The target is L-2-amino-thiazoline-4-carboxylic acid hydrolase from Leptospiraceae.

Target sequence: MKEGKSEKPIRQLEEIEKEEIRDLLNAGWMTHDAMWFSHCVAEFGIEQTNRINRAAVRSMAAIEAKRIKKLLGMRTVESYDEIRHFVTTGFGLIRGSFMRFEFDFPGDNLFVWNVPRCFAHDGVKRLGQIERYECGIVERIIGWFEALGIGYSIDPAPNGCLMHRQGKCEMIIRLQAS

Starting antibody Fv, with its heavy chain (HC) and light chain (LC) each numbered sequentially: VH: EVQLQESGPSLVKPSQTLSLTCSVTGDSGEDNYLSWIRKFPGNKLEYMGYINDGDITYYHPSLKSRISITRDTSKNQYYLQLNSVTTEDTATYYCARSNLKYWGQGTSVTVSS VL: DIVLTQSPATLSVTPGDSVSLSCRASQSIGLFLHWYQQKSHESPRLLIKYATARVSGIPSRFSGSGSGTDFTLSINSVETEDFGMYFCQQSREFPYTFGGGTKLEIK

The two are predicted to dock like this:
């Protein structure tokens, strides 16, 4: 007498794919992060929230980079090819399907960062705070480079939200690779 | 294997509205912006504007009062409207994708009475 | 608006020659400079992105150099299929702009 056998199928945990679990966990983490940001804005205003958010992302990214380096078994991340492998694989490990980051390693120690649609831009715009928002999303990648001892320069500077100011979030990062 | 095709009228009378469609097919994988570019007689290219994945548009300042770029994601089509055209709007119009890596064939538009 | 000035306006060469096409920006655009080829009755074709990065499928005889305000497209040993218009384009600041073009023609 198992009711509902011919009813709408209900999935069991074992029927949930690993990618679905990863996406759910990533969405949950990002939702928590967005709610923290929103409540910080309500309590402290956008200016202080920007500083807190960017500091938190940098600290997390530093820890994350070391974990990823260890997971990948990489003794060094110094050459352009090593940096490309670390970044490409690292994003493959942590991105959810909703993270629409694009990047390219076109050569000549260049790394191109491109965000065709940014969940942070959309969320902060709905909060009415986008004019004074300072981007925390790119801080994760910067935090990786700094934790790994990789020199870099960024053009244009990621001040404010490039998506909001220019309608296109694209940055060229010149890496000081060996 | 991204393919773009512009369609619309080849002749438009002054003061009318020019309406063009860009149909996109194929897997772009990297597409984030759809741009409209035009080439005037004499080989001068002008970047008219673009629309991103969030429906945010950016228009060349000289066109801002007359231009509209929109899209229908269900049809994977993008639309250009240019109001109050003059003979100076005579050009070949292109749509382009993936930071101008993929271009349509272009459609020639003549504005003449 | 950032003005891109291309020189020369016309470059007449024989197949096998090597040439350099210049693009100068009115203010620094870093590496946000791209090169296109347009042959008669064809759409523009992206050759070089970000000043120096050759696009996949573009012959190795094409190369780009420069940064800031001065950029060069070099074609080593011009082939008959290379004749046509060449444009530079900046994506540093909106409105994005194109240079006036250089016509590469057979002598």
């Amino acid at each position: 007498m198992k009711e509902g056998k011919s009813e709408k199928p209900i999935r069991q945990l074992e029927e949930i794919e690993k990618e679905e679990i990863r996406d759910l966990l990533n969405a949950g983490w990002m939702t928590h992060d967005a709610m923290w940001f929103s409540h910080c804005v309500a309590e402290f205003g956008i200016e202080q929230t920007n500083r807190i958010n960017r500091a938190a992302v940098r600290s997390m990214a530093a820890i994350e980079a070391k974990r990823i380096k260890k997971l990948l078994g990489m003794r060094t991340v110094e050459s352009y090819d090593e940096i490309r492998h670390f970044v490409t694989t690292g994003f493959g490990l942590i991105r959810g399907s909703f993270m629409r980051f694009e990047f390219d390693f076109p050569g000549d120690n260049l790394f191109v960062w491109n965000v065709p649609r940014c969940f942070a831009h959309d969320g902060v715009k709905r909060l009415g705070q986008i004019e004074r928002y300072e981007c925390g999303i790119v801080e994760r990648i910067i935090g990786w480079f700094e934790a790994l001892g990789i020199g870099y320069s960024i053009d244009p500077a990621p001040n404010g939200c490039l998506m909001h100011r220019q309608g296109k979030c694209e940055m060229i990062i010149r890496l000081q690779a060996s | 294997e991204v393919q773009l095709q512009e369609s619309g009228p080849s002749l438009v009378k002054p003061s009318q509205t020019l309406s063009l469609t860009c149909s996109v097919t194929g897997d772009s994988g990297e597409d984030n912006y759809l741009s409209w570019i035009r080439k005037f007689p004499g080989n001068k290219l002008e970047y008219m504007g673009y629309i991103n994945d969030g429906d945010i548009t950016y228009y060349h300042p000289s066109l801002k009062s007359r231009i509209s770029i929109t899209r229908d994601t269900s049809k994977n089509q993008y639309y250009l409207q240019l109001n109050s055209v003059t003979t100076e709007d005579t050009a070949t119009y292109y749509c382009a994708r993936s930071n101008l890596k993929y271009w349509g064939q272009g459609t020639s538009v003549t504005v003449s009475s | 608006d950032i003005v891109l000035t291309q020189s020369p306006a016309t470059l007449s060469v024989t197949p096998g020659d090597s040439v350099s096409l210049s693009c100068r920006a009115s203010q620094s655009i870093g590496l946000f400079l791209h090169w296109y080829q347009q042959k008669s009755h064809e759409s523009p074709r992206l050759l070089i992105k970000y000043a120096t990065a050759r696009v996949s499928g573009i012959p190795s005889r094409f190369s780009g150099s420069g940064s800031g305000t001065d950029f060069t497209l070099s074609i080593n040993s011009v082939e008959t299929e290379d004749f046509g218009m060449y444009f530079c384009q900046q994506s540093r600041e909106f409105p994005y702009t194109f240079g006036g073009g250089t016509k590469l023609e057979i002598k």

Every structure and binding outcome here is a prediction, with no measured affinities behind it.

What happens when HC E30S and LC T52I are made together? HC E30, in CDR-H1, only grazes target E102, while LC T52, in CDR-L2, hydrogen-bonds to target D108.

The variant is a better predicted binder, and both changes are kept. HC S30 stays marginal, LC I52 rests against target D108 and L110, and HC Y58 loses a hydrogen bond to the target H164 backbone. Nonpolar contact with L110 may repay the lost bonding, though the two effects cannot be separated.

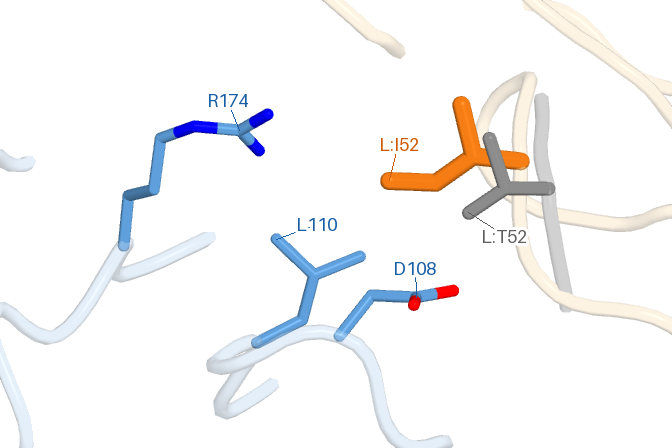
LC T52I is shown near target D108, L110 and R174, with the old side chain gray, the new one orange and target residues blue. Each close-up shows one of several predicted models, with close polar atoms joined by dashes; only those that persist from model to model count as bonds in the text.

How does HC I56T fare in CDR-H2, where the isoleucine just brushes target H121?

It is predicted to be tolerated, without a gain, and is not kept. The threonine makes similarly faint contact with target K125, suggesting that this position contributes little.

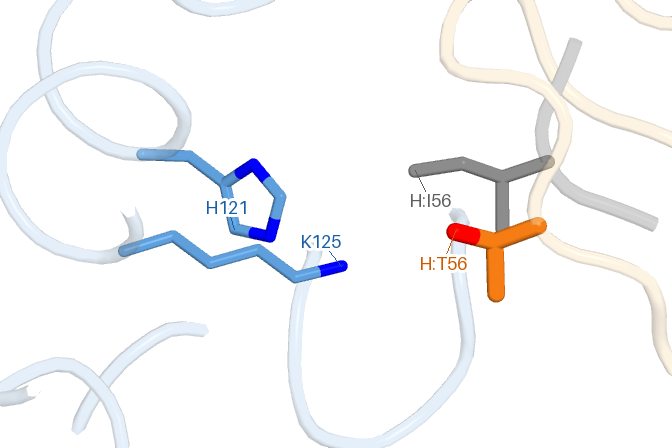
HC I56T appears beside target H121 and K125.

LC R92, in CDR-L3, forms a salt bridge with target D155 and lies against P156. What does LC R92W do?

It brings a large predicted loss, so arginine stays. Tryptophan touches both target residues, and HC Y33 gains a hydrogen bond to the target G167 backbone, but these apparently cannot replace the charge pair.

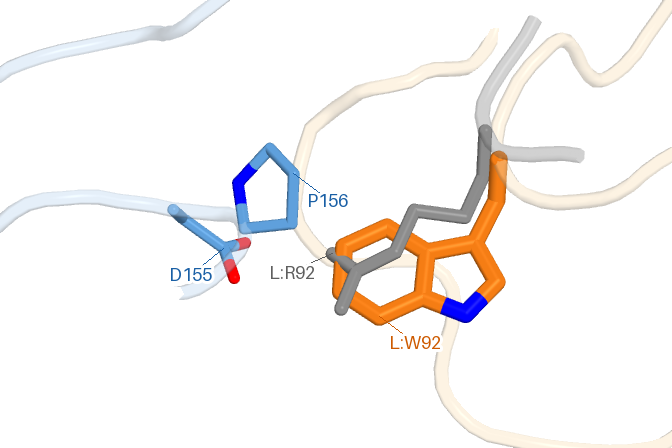
LC R92W is drawn with target D155 and P156.

What follows from LC G30L, at a CDR-L1 glycine that scarcely reaches target D155?

The variant is predicted to bind far more weakly and is dropped. The leucine cannot be placed reliably, so contacts offer no explanation. The loop may need glycine's small size or backbone freedom.

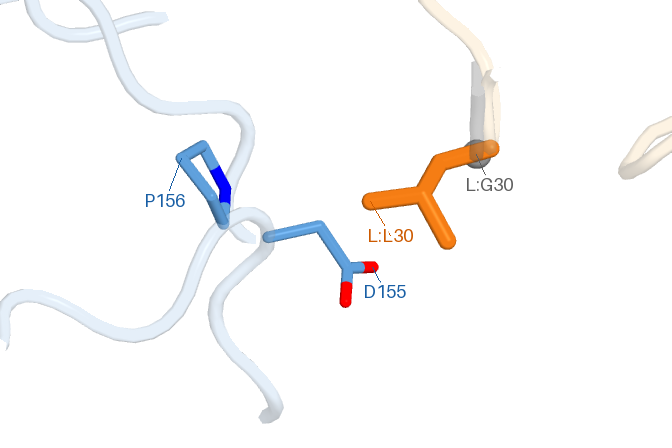
LC G30L is shown with target D155 and P156.

LC F32, also in CDR-L1, sits against target D155, P156, E170 and I172. How does LC F32V compare?

This is a far poorer predicted binder, and phenylalanine remains. The valine's placement is uncertain, but a short, branched side chain probably cannot span the surface that the ring covers.

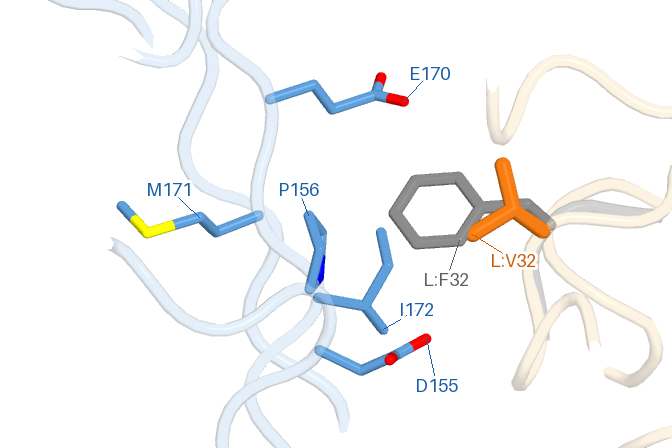
LC F32V appears with target D155, P156, E170, M171 and I172.

What is the effect of LC I52Y, where isoleucine contacts target D108 and L110?

The change is expected to hurt greatly and is discarded. Tyrosine hardly reaches D108 and loses L110, suggesting that its long ring fits poorly where a compact side chain sits well.

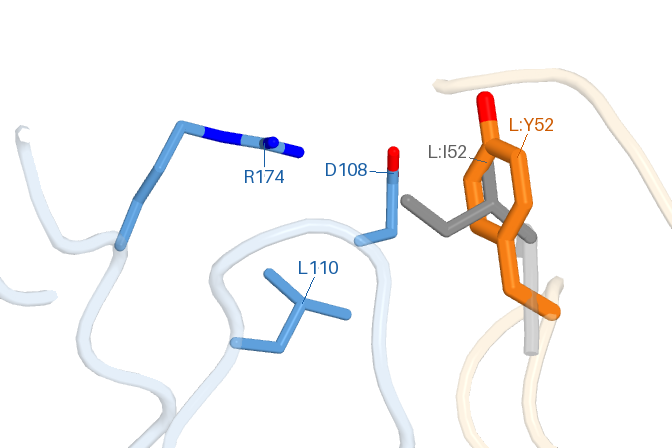
LC I52Y is drawn near target D108, L110 and R174.

In the best design so far, HC D53 of CDR-H2 leans on target R117. Does HC D53N alter binding?

Predicted binding is about the same, and aspartate stays. Asparagine keeps the R117 contact, while HC D31 gains a salt bridge with target R100. The charge at HC 53 seems dispensable here.

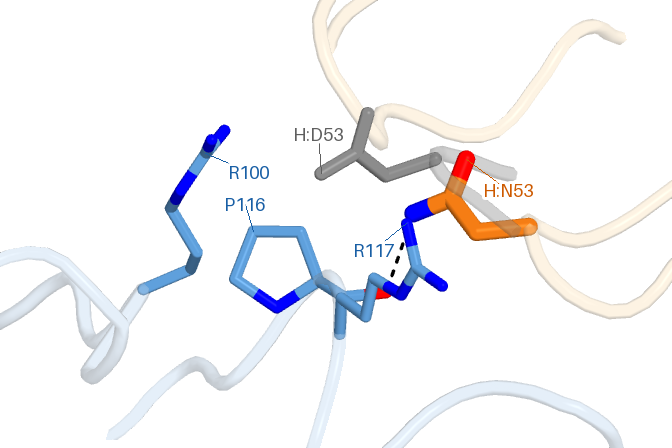
HC D53N is shown beside target R100, P116 and R117.

What comes of LC F94M, at a CDR-L3 position with no consistent target contact?

The result is a predicted gain, and the change is carried forward. Methionine lies against target G167 and K168, perhaps because it can bend where a rigid ring cannot. New hydrogen bonds join HC N52 to the target P116 backbone and the LC S91 backbone to target K168. Meanwhile, HC Y33 and HC N99 let go of K168, and HC Y58 stops resting on G167, so the gain may reflect a wider rearrangement.

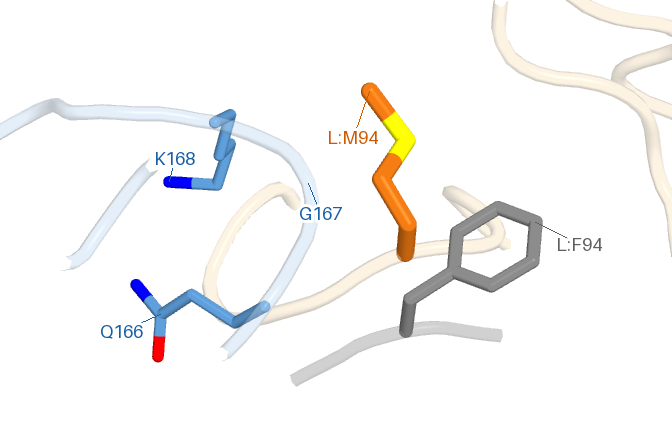
LC F94M appears with target Q166, G167 and K168.

LC R92 still pairs with target D155 and touches P156. How does LC R92Y turn out?

The variant is predicted to bind more weakly and is set aside. Tyrosine retains only the P156 contact. Both aromatic replacements give up the salt bridge, which points to the value of a positive charge here.

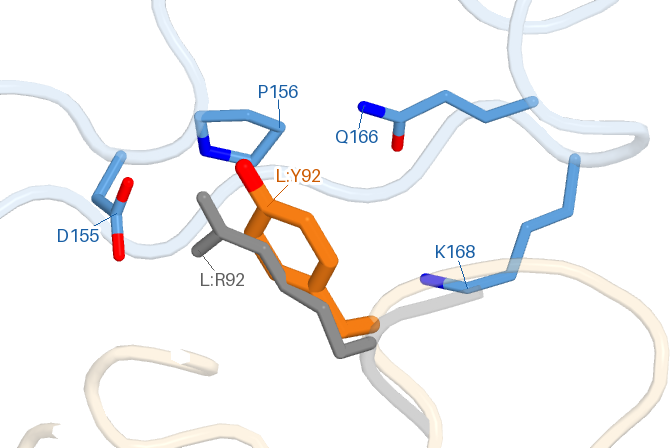
LC R92Y is drawn with target D155, P156, Q166 and K168.

HC D53 now forms salt bridges with target R100 and R117, and its backbone hydrogen-bonds to R117. What does HC D53A do?

The change is predicted to be roughly neutral and is not adopted. Alanine only skims R117, so the contacts do not explain the result. Possibly these salt bridges earn little more than the cost of shedding water.

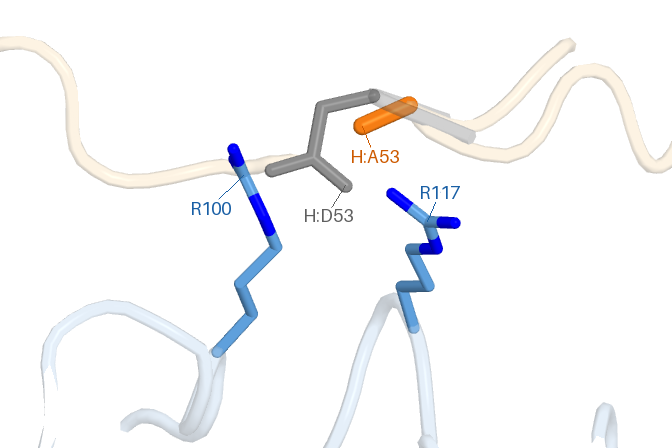
HC D53A is shown with target R100 and R117.

What if LC F32W is combined with LC I52T? The phenylalanine covers target D155, P156, E170, M171 and I172, and the isoleucine meets target D108 and L110.

The pair makes a poorer predicted binder, and neither change is kept. Tryptophan covers the same residues and hydrogen-bonds to D155, while threonine bonds to D108 but leaves L110. Elsewhere, LC Y50 no longer rests on target E170, HC Y33 regains target K168, and the HC D31 backbone replaces HC N32 in bonding to target E102. Either the added bulk or the lost nonpolar contact could be responsible.

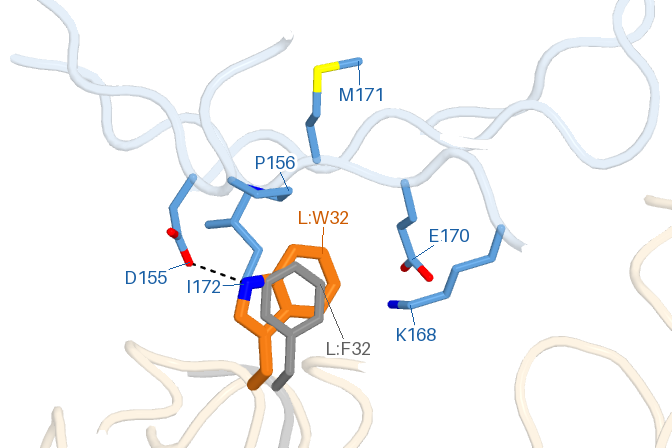
LC F32W appears among target D155, P156, K168, E170, M171 and I172.

HC D31, in CDR-H1, has only glancing contact with target R100 and E102. What is expected of HC D31N?

It is expected to help, and it joins the best design so far. HC N31 settles against E102 and hydrogen-bonds to it through its own backbone, while HC Y50 gains contact with target G167. Removing a negative charge beside a glutamate plausibly allows the closer approach.

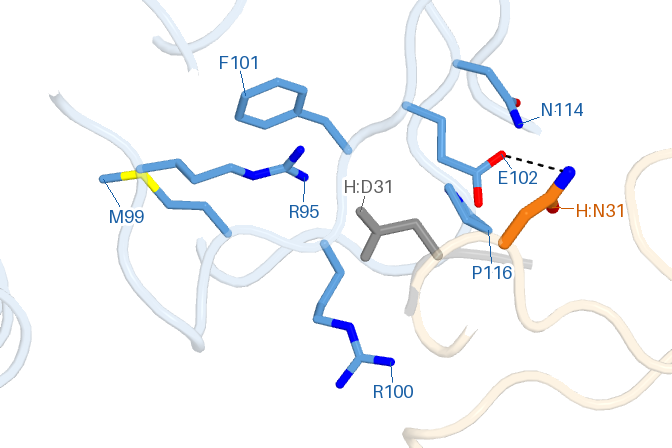
HC D31N is drawn with nearby target residues, including R100, F101, E102 and P116.

What does LC F32Y do to the ring that spans target D155, P156, E170, M171 and I172?

A predicted loss follows, so phenylalanine stays. Tyrosine hydrogen-bonds to the backbones of D155, E170 and I172 but leaves M171. HC Y50 also stops leaning on target G167, and the HC D53 backbone loses its bond to target R117. Accommodating the hydroxyl may cost more than its bonds return.

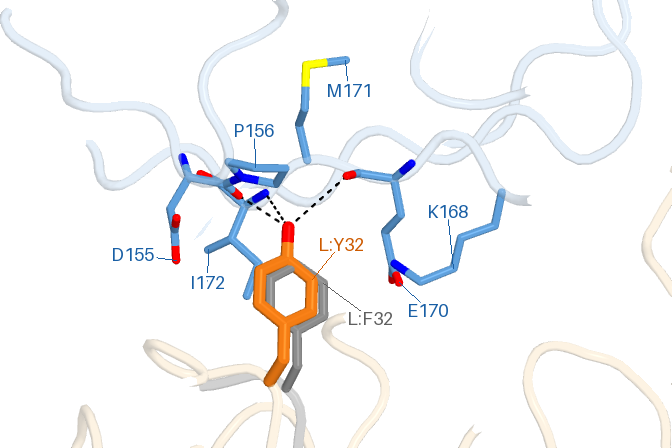
LC F32Y is shown with target D155, P156, K168, E170, M171 and I172.

How do HC N52R and HC G54F fare together in CDR-H2? The asparagine hydrogen-bonds to the target P116 backbone and lies against R117, which the glycine just brushes.

They are predicted to be very damaging, and both are rejected. HC R52 contacts target M163 instead, and HC F54 meets R117. The backbone bonds from HC N31 to target E102 and HC D53 to R117 disappear, and HC Y50 stops resting on target G167. The added bulk may displace the loop, though the blame cannot be divided.

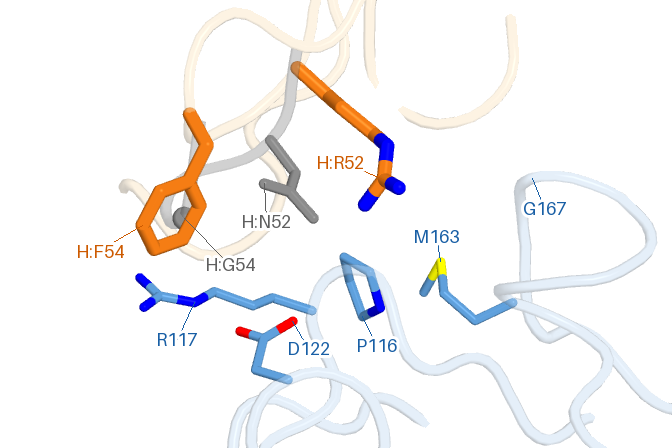
HC N52R and HC G54F appear with target P116, R117, D122, M163 and G167.

What results from pairing HC Y33D with HC I56T? The CDR-H1 tyrosine now rests on target P116, and the isoleucine grazes target D122.

The variant is predicted to bind more tightly, and both changes are kept. HC D33 makes no lasting target contact, and HC T56 only skims target H121 and D122, so the benefit is probably indirect. HC N31 gains contact with P116 while losing its backbone bond to target E102, and LC S91 hydrogen-bonds to target E170. HC I56T was neutral earlier, which hints that removing the ring matters more, but that was in a different design.

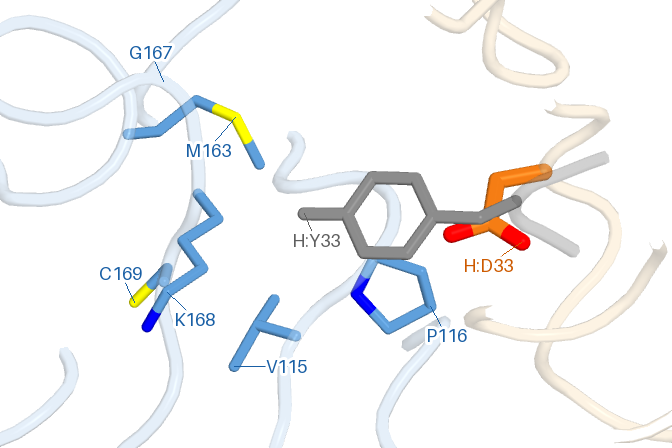
HC Y33D is drawn near target V115, P116, M163, G167, K168 and C169.

How does LC F32W fare alone, where phenylalanine still covers target D155, P156, E170, M171 and I172?

It gives a poorer predicted binder and is dropped. Tryptophan hydrogen-bonds to D155 and lies against the other four, but LC S91 loses its bond to E170. With LC I52 unchanged this time, the larger ring itself appears to fit less well.

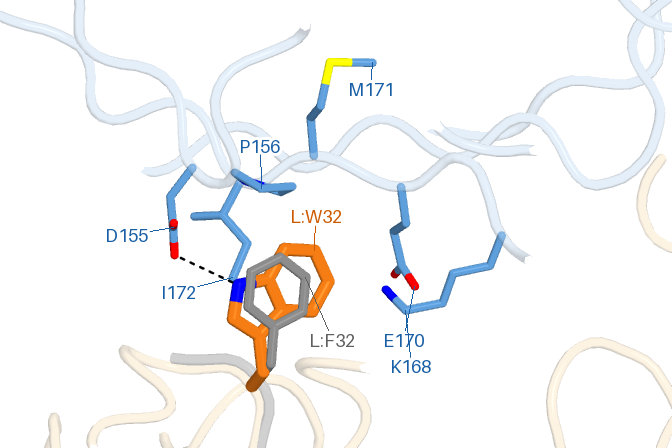
LC F32W is shown among target D155, P156, K168, E170, M171 and I172.

The best design overall carries HC E30S, D31N, Y33D and I56T with LC T52I and F94M. It is a far better predicted binder than the start, and its interface is modelled with confidence.

Final sequence: VH: EVQLQESGPSLVKPSQTLSLTCSVTGDSGSNNDLSWIRKFPGNKLEYMGYINDGDTTYYHPSLKSRISITRDTSKNQYYLQLNSVTTEDTATYYCARSNLKYWGQGTSVTVSS VL: DIVLTQSPATLSVTPGDSVSLSCRASQSIGLFLHWYQQKSHESPRLLIKYAIARVSGIPSRFSGSGSGTDFTLSINSVETEDFGMYFCQQSREMPYTFGGGTKLEIK

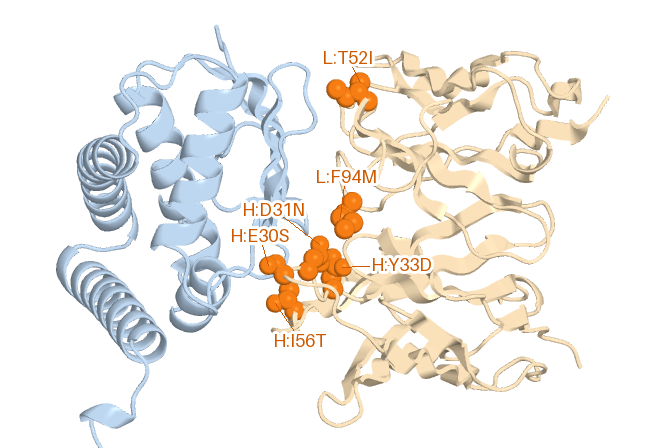
The whole final complex shows the target in pale blue and the binder in pale orange, with side chains that differ from the start as orange spheres.

On the light chain, the predictions favor phenylalanine at LC 32 against target P156, M171 and I172, and arginine at LC 92 to pair with target D155. They also favor glycine at LC 30, a compact nonpolar side chain at LC 52 against target L110, and flexible methionine at LC 94 beside target G167 and K168. LC L31 and LC Y50 both touch target I172, and LC K49 pairs with target D104, though these positions are untested.

On the heavy chain, they favor small polar residues: neutral HC N31 beside target E102, HC N52 bonding to the target P116 backbone, and HC S30, which ends up bonding to target R95 and the F101 backbone. HC 53 and HC 56 tolerate the replacements tried, and HC 33 needs no ring.

The changes to avoid are aromatics at LC 52 or LC 92, bulk at LC 30 or at HC 52 and 54 together, and a smaller, larger or more polar side chain at LC 32. At LC 32 especially, a close fit is predicted to be worth more than extra hydrogen bonds.